# Recognition of a streptococcal DUF1697 protein by a helical minibinder

The target is a DUF1697 domain-containing protein from Streptococcus.

Target sequence: MPLALLRGVMPVGSNRIPKMAYLREILTASELQSIQTYIQSGNIIFETSQSDNEASRLIHETIKEKIGADLAVIIKESAQFERAVFENPFSSGYDSIRVHLVFTNDDLPAAKCQELTVKDFGDEELTLGSECFCMYLPRTAQKKRLTTNYLEKQLGIKATMRKLSLAAKLSQFSCR

The binder is a 70-residue miniprotein with three helices.

Starting sequence: METLRERLYEVFERLYEKGLLESKDEELMGVVEMAMQSLQNGEEEDEDDEEDMKENIQKLSKFLKKAEAQ

Structure prediction before any mutation:
Amino acid sequence: MPLALLRGVMPVGSNRIPKMAYLREILTASELQSIQTYIQSGNIIFETSQSDNEASRLIHETIKEKIGADLAVIIKESAQFERAVFENPFSSGYDSIRVHLVFTNDDLPAAKCQELTVKDFGDEELTLGSECFCMYLPRTAQKKRLTTNYLEKQLGIKATMRKLSLAAKLSQFSCR
Amino acid sequence: METLRERLYEVFERLYEKGLLESKDEELMGVVEMAMQSLQNGEEEDEDDEEDMKENIQKLSKFLKKAEAQ
């Protein structure tokens, strides 16, 4: 079951999505099937015969045309969320509620990923798994440097973050 | 939690009015991202989301005060 993660949804301004019902309506009219949204619109579950690239472009263009928001769309399968949750390295000795997963569909430059994965972020930690980056962001960290924006800038990618607990829930939608 | 959500929406409105939601400040935009995650959880909100809202309101308000003083 493919899922679209919207990047950069805001509660105000041009990147606001006013109503979930309208979002589902415009996407249903655009040849995507079985549209569901999970919570506040950043997560769209759907079926399609199109490729990931075609679906991503269709979702992006439909939202821009009908709502006016210009939001990057990251397509993943629920199995990729399941694998990401399973591979989370921050288990024993970590507070799982402070674990975040960062997803992208862009190619990752190997040299820059190597630099980032050995860099010292103090109390914050970054690892690269098979499906996503994992960030441990303890509330007590004195300097908070690890963000999706930081990774995007360092790697030249578009990405979006979800809490580990949310990714686990998203993994459950593909039981079809 | 409704009061915190309302306060966070008000903070976002002020950030928007000041043009700060399109800022190149990495620290600000990182806090904006974390604040948006708390709002997007909706009915799945927990005590960690509540603490994030409180912390992010405080941080974003400091950015607003700094911008308004300049």

The site on the target includes a nonpolar loop segment (Val9, Met10, Pro11 and Val12), a second loop bearing Ile39, Gln40 and Ser41, and a strand bearing Met161. Arg98, Arg139, Lys144, Lys153 and Lys163 supply positive charge. Initially, binder helix 1 lies against the nonpolar loop, helix 2 reaches from Lys153 to the target's Gln40, and helix 3 presents carboxylates to several basic residues.

All structures and binding effects described here, however plausible, are computed predictions rather than measurements. Each candidate is made from, and compared with, the best design so far, called the parent sequence.

## Methionine 36 to alanine, asparagine 41 to aspartate and glutamate 51 to leucine

Together these replacements are predicted to stabilize the complex greatly, and all three enter the parent sequence. In helix 2, Ala36 keeps methionine's contact with target Met10 but gives up Pro11, while binder Gln40 now rests against Val9 and Pro11. Asp41 meets target Ile39 and hydrogen-bonds to Ser41, where asparagine made only glancing contacts. In helix 3, Leu51 lies against target Arg139, which glutamate hardly reached.

The smaller alanine may let helix 2 settle closer, outweighing two salt bridges and a hydrogen bond lost elsewhere, but no single replacement can be credited.

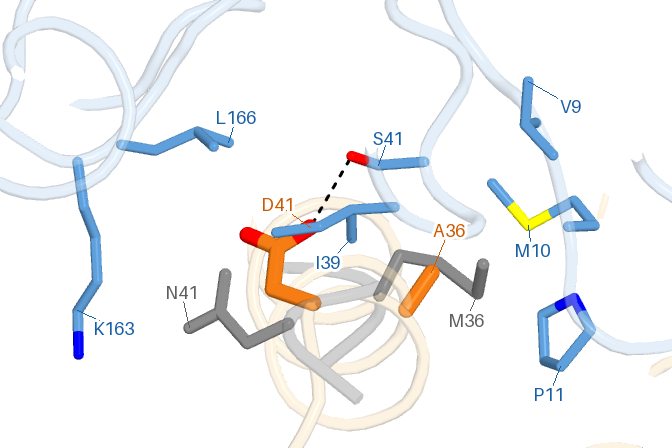
Methionine 36 to alanine and asparagine 41 to aspartate near target Met10, Pro11, Ile39 and Ser41, with old side chains gray, new ones orange and target residues blue. These views use one predicted model apiece and draw its polar contacts as dashes; some don't hold up in repeat predictions, and the text doesn't count them.

## Glutamate 33 to glutamine

This replacement is predicted to be neutral and is not kept. Glu33, in helix 2, touches target Thr148 and hydrogen-bonds to it, whereas the amide only grazes its surroundings. Binder Gln37 meanwhile trades a hydrogen bond to the target's Met161 backbone for bonds to Ser41 and Arg162, which may compensate.

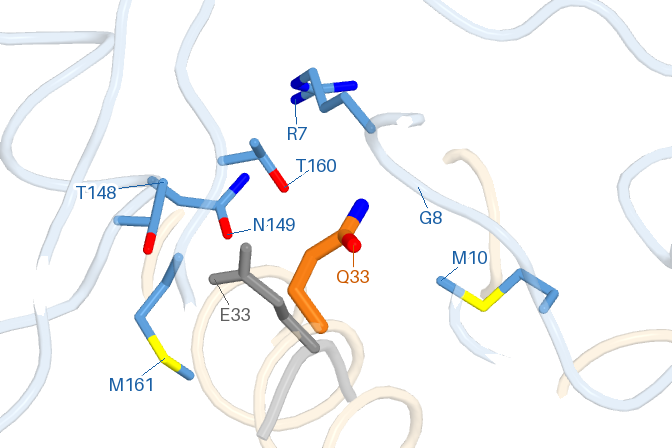
Glutamate 33 to glutamine, with target Arg7, Met10, Thr148 and Asn149.

## Phenylalanine 12 to proline, glutamate 13 to glutamine and glutamate 26 to leucine

Predicted affinity falls sharply, so the parent sequence stands. In helix 1, Phe12 covers target Pro11 and Val12, and Glu13 also meets Val12; their successors merely brush Val12. Leu26, in helix 2, retains contact with target Lys153 and adds Asn149. Proline is the likeliest cause, since it removes a broad nonpolar surface and lacks the backbone NH that a helix uses, although its effect is not isolated.

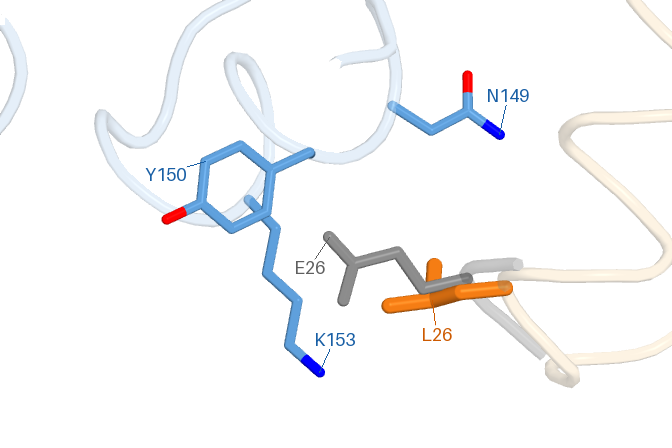
Glutamate 26 to leucine, beside target Asn149, Tyr150 and Lys153.

## Tyrosine 9 to phenylalanine

The candidate performs about as well as the parent sequence in silico, and tyrosine stays. Without its hydroxyl, this helix 1 ring still lies on target Pro11 and also reaches Val12, which binder Glu13 relinquishes. The hydroxyl appears to contribute little.

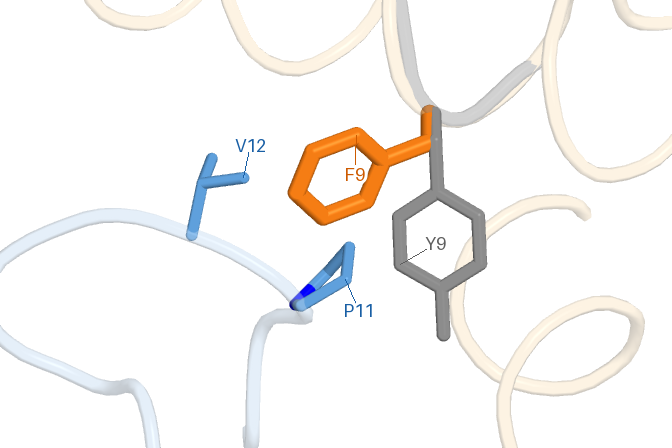
Tyrosine 9 to phenylalanine, with target Pro11 and Val12.

## Tyrosine 9 to leucine, glutamate 33 to arginine and aspartate 52 to glycine

Predicted affinity hardly moves, and none of the three is adopted. Leu9 preserves the contact with target Pro11. Arg33 loses the hydrogen bond to target Thr148 but gains a salt bridge to Glu152 and a bond to the Ala159 backbone, at the price of approaching positively charged Arg7. Gly52 forfeits helix 3 salt bridges to target Arg98 and Arg139. Gains and losses may cancel, or each may be small.

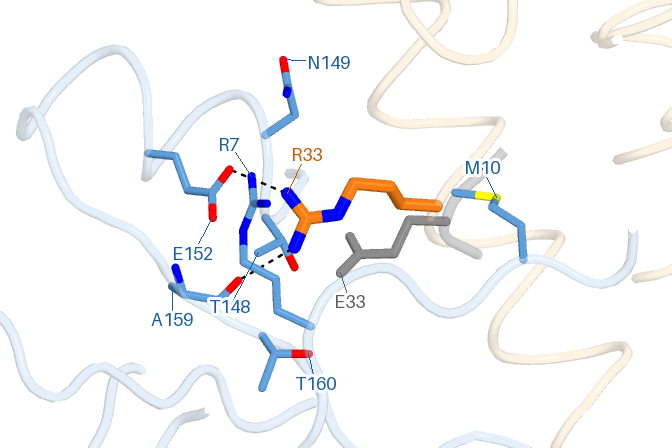
Glutamate 33 to arginine, among target Arg7, Thr148, Glu152 and Ala159.

## Leucine 51 to isoleucine

This exchange is expected to leave affinity essentially unchanged, so leucine remains. Both isomers lie against target Arg139, suggesting that the position of the branch matters little here. Elsewhere, binder Tyr16 gains a hydrogen bond to the target's Ser14 backbone, and binder Asp49 loses its salt bridge to Lys163.

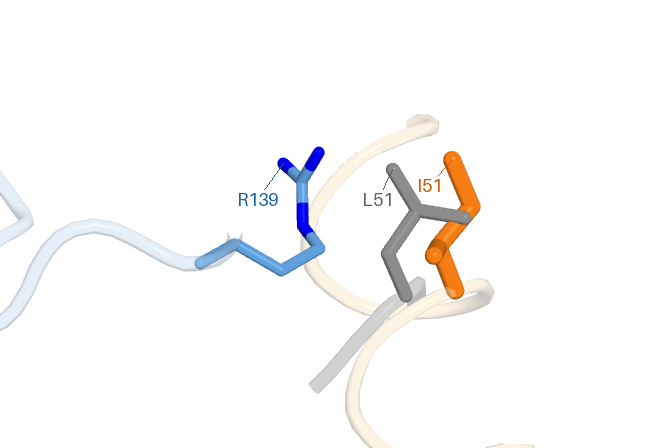
Leucine 51 to isoleucine, next to target Arg139.

## Glutamate 13 to aspartate, leucine 39 to serine and aspartate 48 to serine

The candidate underperforms in silico and is set aside. The shorter Asp13 scarcely reaches target Val12, and Ser39 in helix 2 makes no lasting contact where leucine covered Pro11. In helix 3, Ser48 still touches target Ile97 and keeps a backbone hydrogen bond to Arg139, but cannot form aspartate's salt bridges to Arg98 and Arg139. Lost nonpolar contact and lost charge pairing could both contribute.

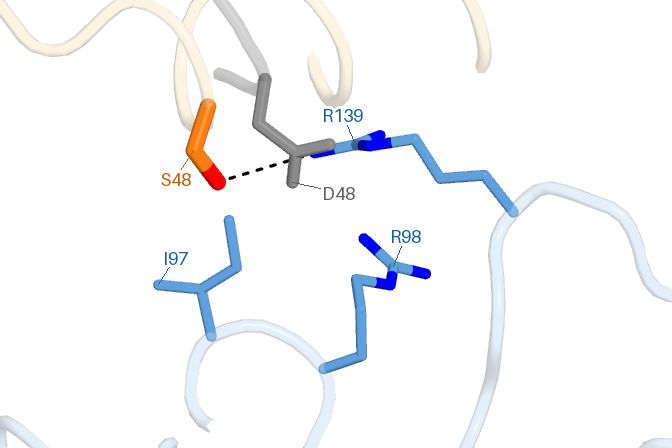
Aspartate 48 to serine, with target Ile97, Arg98 and Arg139.

## Glycine 30 to tyrosine

The replacement is predicted to be deleterious, and glycine is retained. Gly30, in helix 2, only skims target Thr147 and Asn149. Tyrosine lies along the target from Lys144 to Thr147 and hydrogen-bonds to Glu124. Farther along the helix, however, binder Val32 loses target Met10, Met34 loses His100, and Gln37 loses its bond to the Met161 backbone. The bulky ring probably shifts the helix, buying local contacts at the expense of established ones.

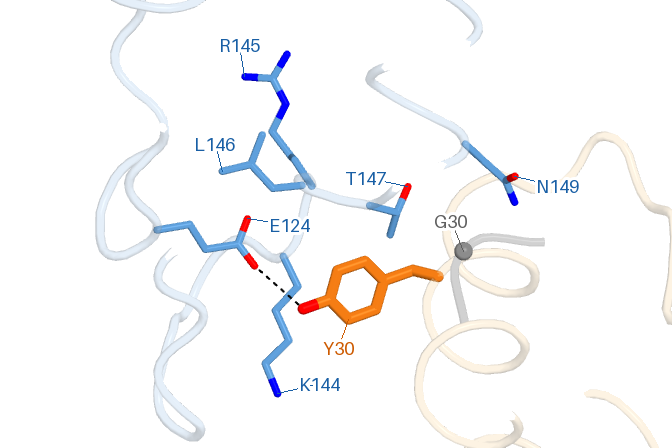
Glycine 30 to tyrosine, near target Glu124, Lys144, Arg145, Leu146 and Thr147.

## Phenylalanine 12 to tyrosine, valine 32 to isoleucine and alanine 36 to serine

This combination is expected to reduce affinity and is not carried forward. Tyr12 maintains contact with target Pro11 and Val12, as Ile32 does with Met10, but Ser36 touches Met10 more lightly than alanine did. Binder Glu33 also loses its bond to target Thr148 and nears the like-charged Glu152. Placing two hydroxyls beside a nonpolar loop may carry a desolvation cost, though the three effects cannot be separated.

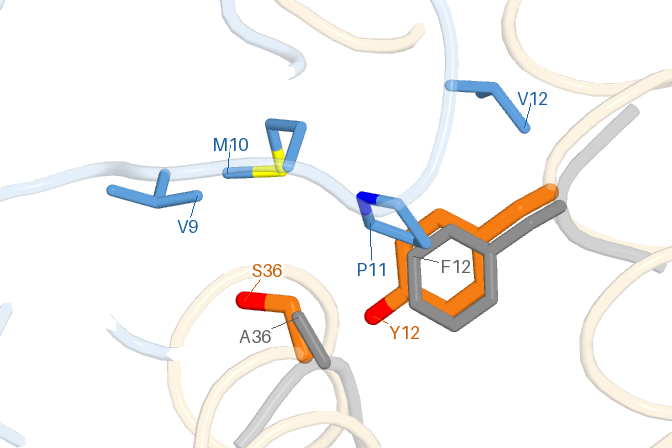
Phenylalanine 12 to tyrosine and alanine 36 to serine, with target Val9, Met10, Pro11 and Val12.

## Glutamate 55 to lysine

The charge reversal is predicted to be neutral, leaving the parent sequence in place. Glu55, in helix 3, forms salt bridges with target Arg139 and Lys144; lysine instead hydrogen-bonds to the Arg139 backbone, and several helix 2 contacts rearrange. The original ion pairs may be worth little, as is common where water competes for the charges.

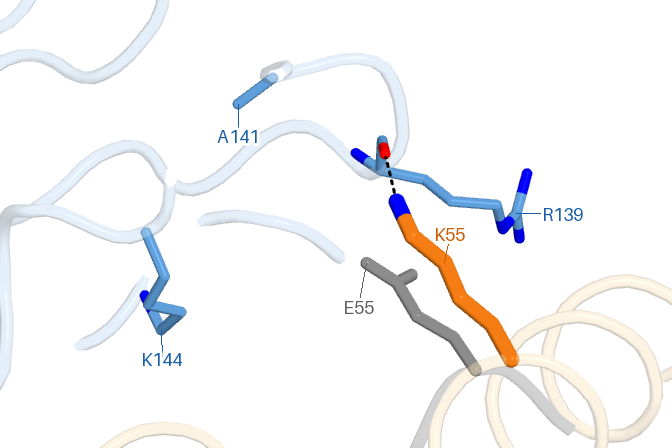
Glutamate 55 to lysine, beside target Arg139, Ala141 and Lys144.

## Glutamine 40 to leucine

Predicted affinity rises, and this candidate becomes the parent sequence. Like glutamine, Leu40 in helix 2 contacts the target's Val9, Met10, Pro11, Gln40 and Ser41, and its main chain hydrogen-bonds to that of target Gln40. The bond to the Val9 backbone disappears. A hydrocarbon side chain plausibly suits this partly nonpolar niche better than an amide, which is costly to strip of water.

Elsewhere, binder Tyr16 and Glu33 gain bonds to the target backbone at Ser14 and Thr148, respectively, while binder Gln37 moves from Met161 to Lys163.

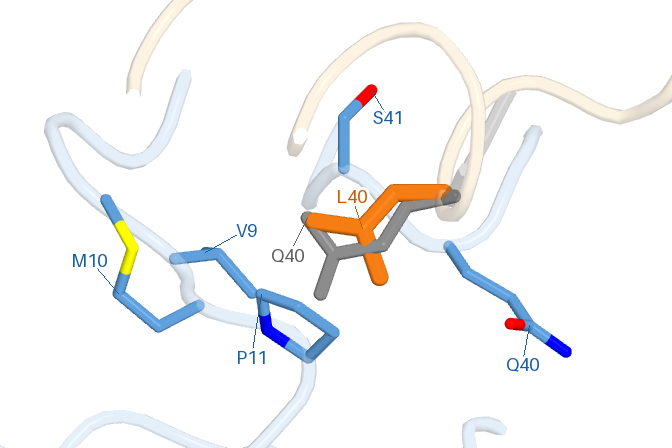
Binder glutamine 40 to leucine, among target Val9, Met10, Pro11, Gln40 and Ser41.

## Glutamine 37 to methionine

In silico, the candidate is roughly level with the new parent sequence and is not adopted. Gln37, in helix 2, rests against target Lys163, while methionine lies against Met161 and Arg162. One contact with this strand seems about as useful as another.

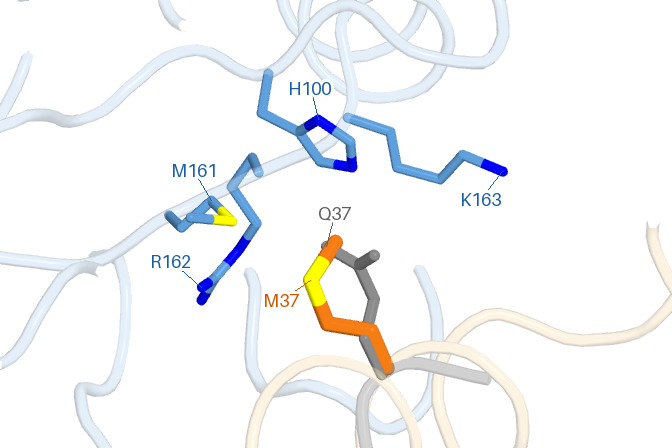
Glutamine 37 to methionine, with target His100, Met161, Arg162 and Lys163.

## Glutamate 22 to lysine, glutamate 26 to aspartate and glutamine 37 to methionine

These replacements are predicted neither to stabilize nor to destabilize the complex, and none is kept. Binder position 22, in a loop, remains at the fringe of the site with either charge. Asp26 preserves the salt bridge to target Lys153 and adds a hydrogen bond to Asn149. Met37 touches target Lys163 and Met161, but binder Met34 loses Met161, so contact may simply be redistributed.

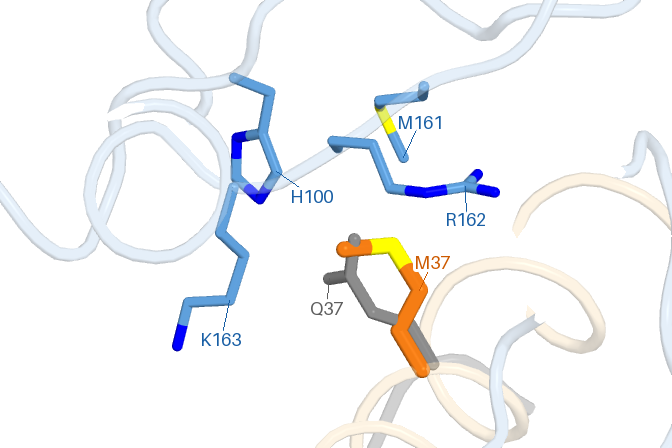
Glutamine 37 to methionine in this candidate, near target His100, Met161, Arg162 and Lys163.

## Aspartate 52 to serine

Predicted affinity holds steady, and aspartate stays. Asp52 pairs with target Arg98 and touches Arg139, whereas serine offers a hydrogen bond to Arg98. Binder Asp48 gains a salt bridge to Arg139, and Glu55 settles against that arginine, suggesting that the acids of helix 3 can cover for one another.

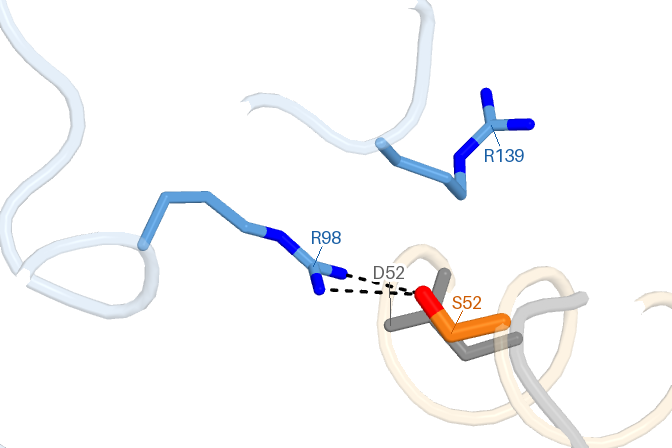
Aspartate 52 to serine, with target Arg98 and Arg139.

## Phenylalanine 12 to methionine

No appreciable change in affinity is expected, and phenylalanine is retained. Methionine covers the same target residues, Pro11 and Val12, although binder Met34 loses contact with Met161. A sizeable nonpolar side chain appears sufficient here, aromatic or not.

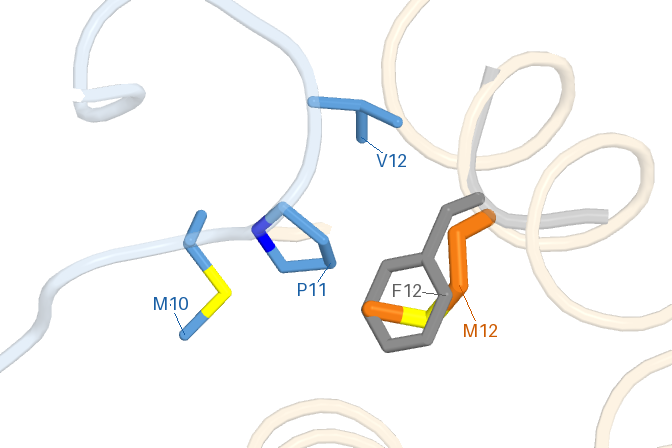
Phenylalanine 12 to methionine, beside target Met10, Pro11 and Val12.

## The resulting design and the target's preferences

The best design overall carries methionine 36 to alanine, glutamine 40 to leucine, asparagine 41 to aspartate and glutamate 51 to leucine. It outperforms the starting design in silico by a wide margin, and its interface is predicted with confidence.

Final sequence: METLRERLYEVFERLYEKGLLESKDEELMGVVEMAAQSLLDGEEEDEDDELDMKENIQKLSKFLKKAEAQ

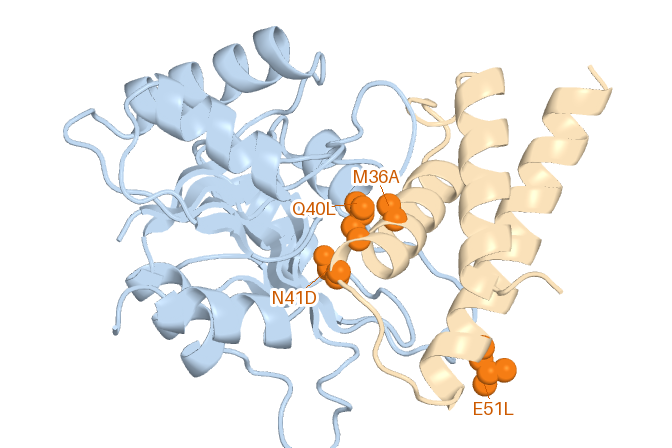
The whole final complex, with the target pale blue, the binder pale orange and side chains that differ from the start as orange spheres.

Above all, the predictions favor nonpolar coverage of the target loop from Val9 to Val12, supplied by binder positions 9, 12, 32, 39 and 40. Leucine at 40 is the only individually isolated gain, and position 12 accepts phenylalanine or methionine. Small Ala36, Asp41 bonded to target Ser41, and Leu51 against target Arg139 are favored as a group.

The polar contacts appear more forgiving. Acids at binder positions 26, 48, 52 and 55 complement target Lys153, Arg98 and Arg139, yet single replacements at 52 and 55, like those at 33 and 37, are predicted to be neutral.

The predictions disfavor bulky tyrosine at binder position 30. They also disfavor combinations that put proline at 12, add hydroxyls at 12 and 36, or trim Leu39 and Asp48 to serine. Each of these disturbs contact with the nonpolar loop, which appears to be the part of the interface most worth protecting.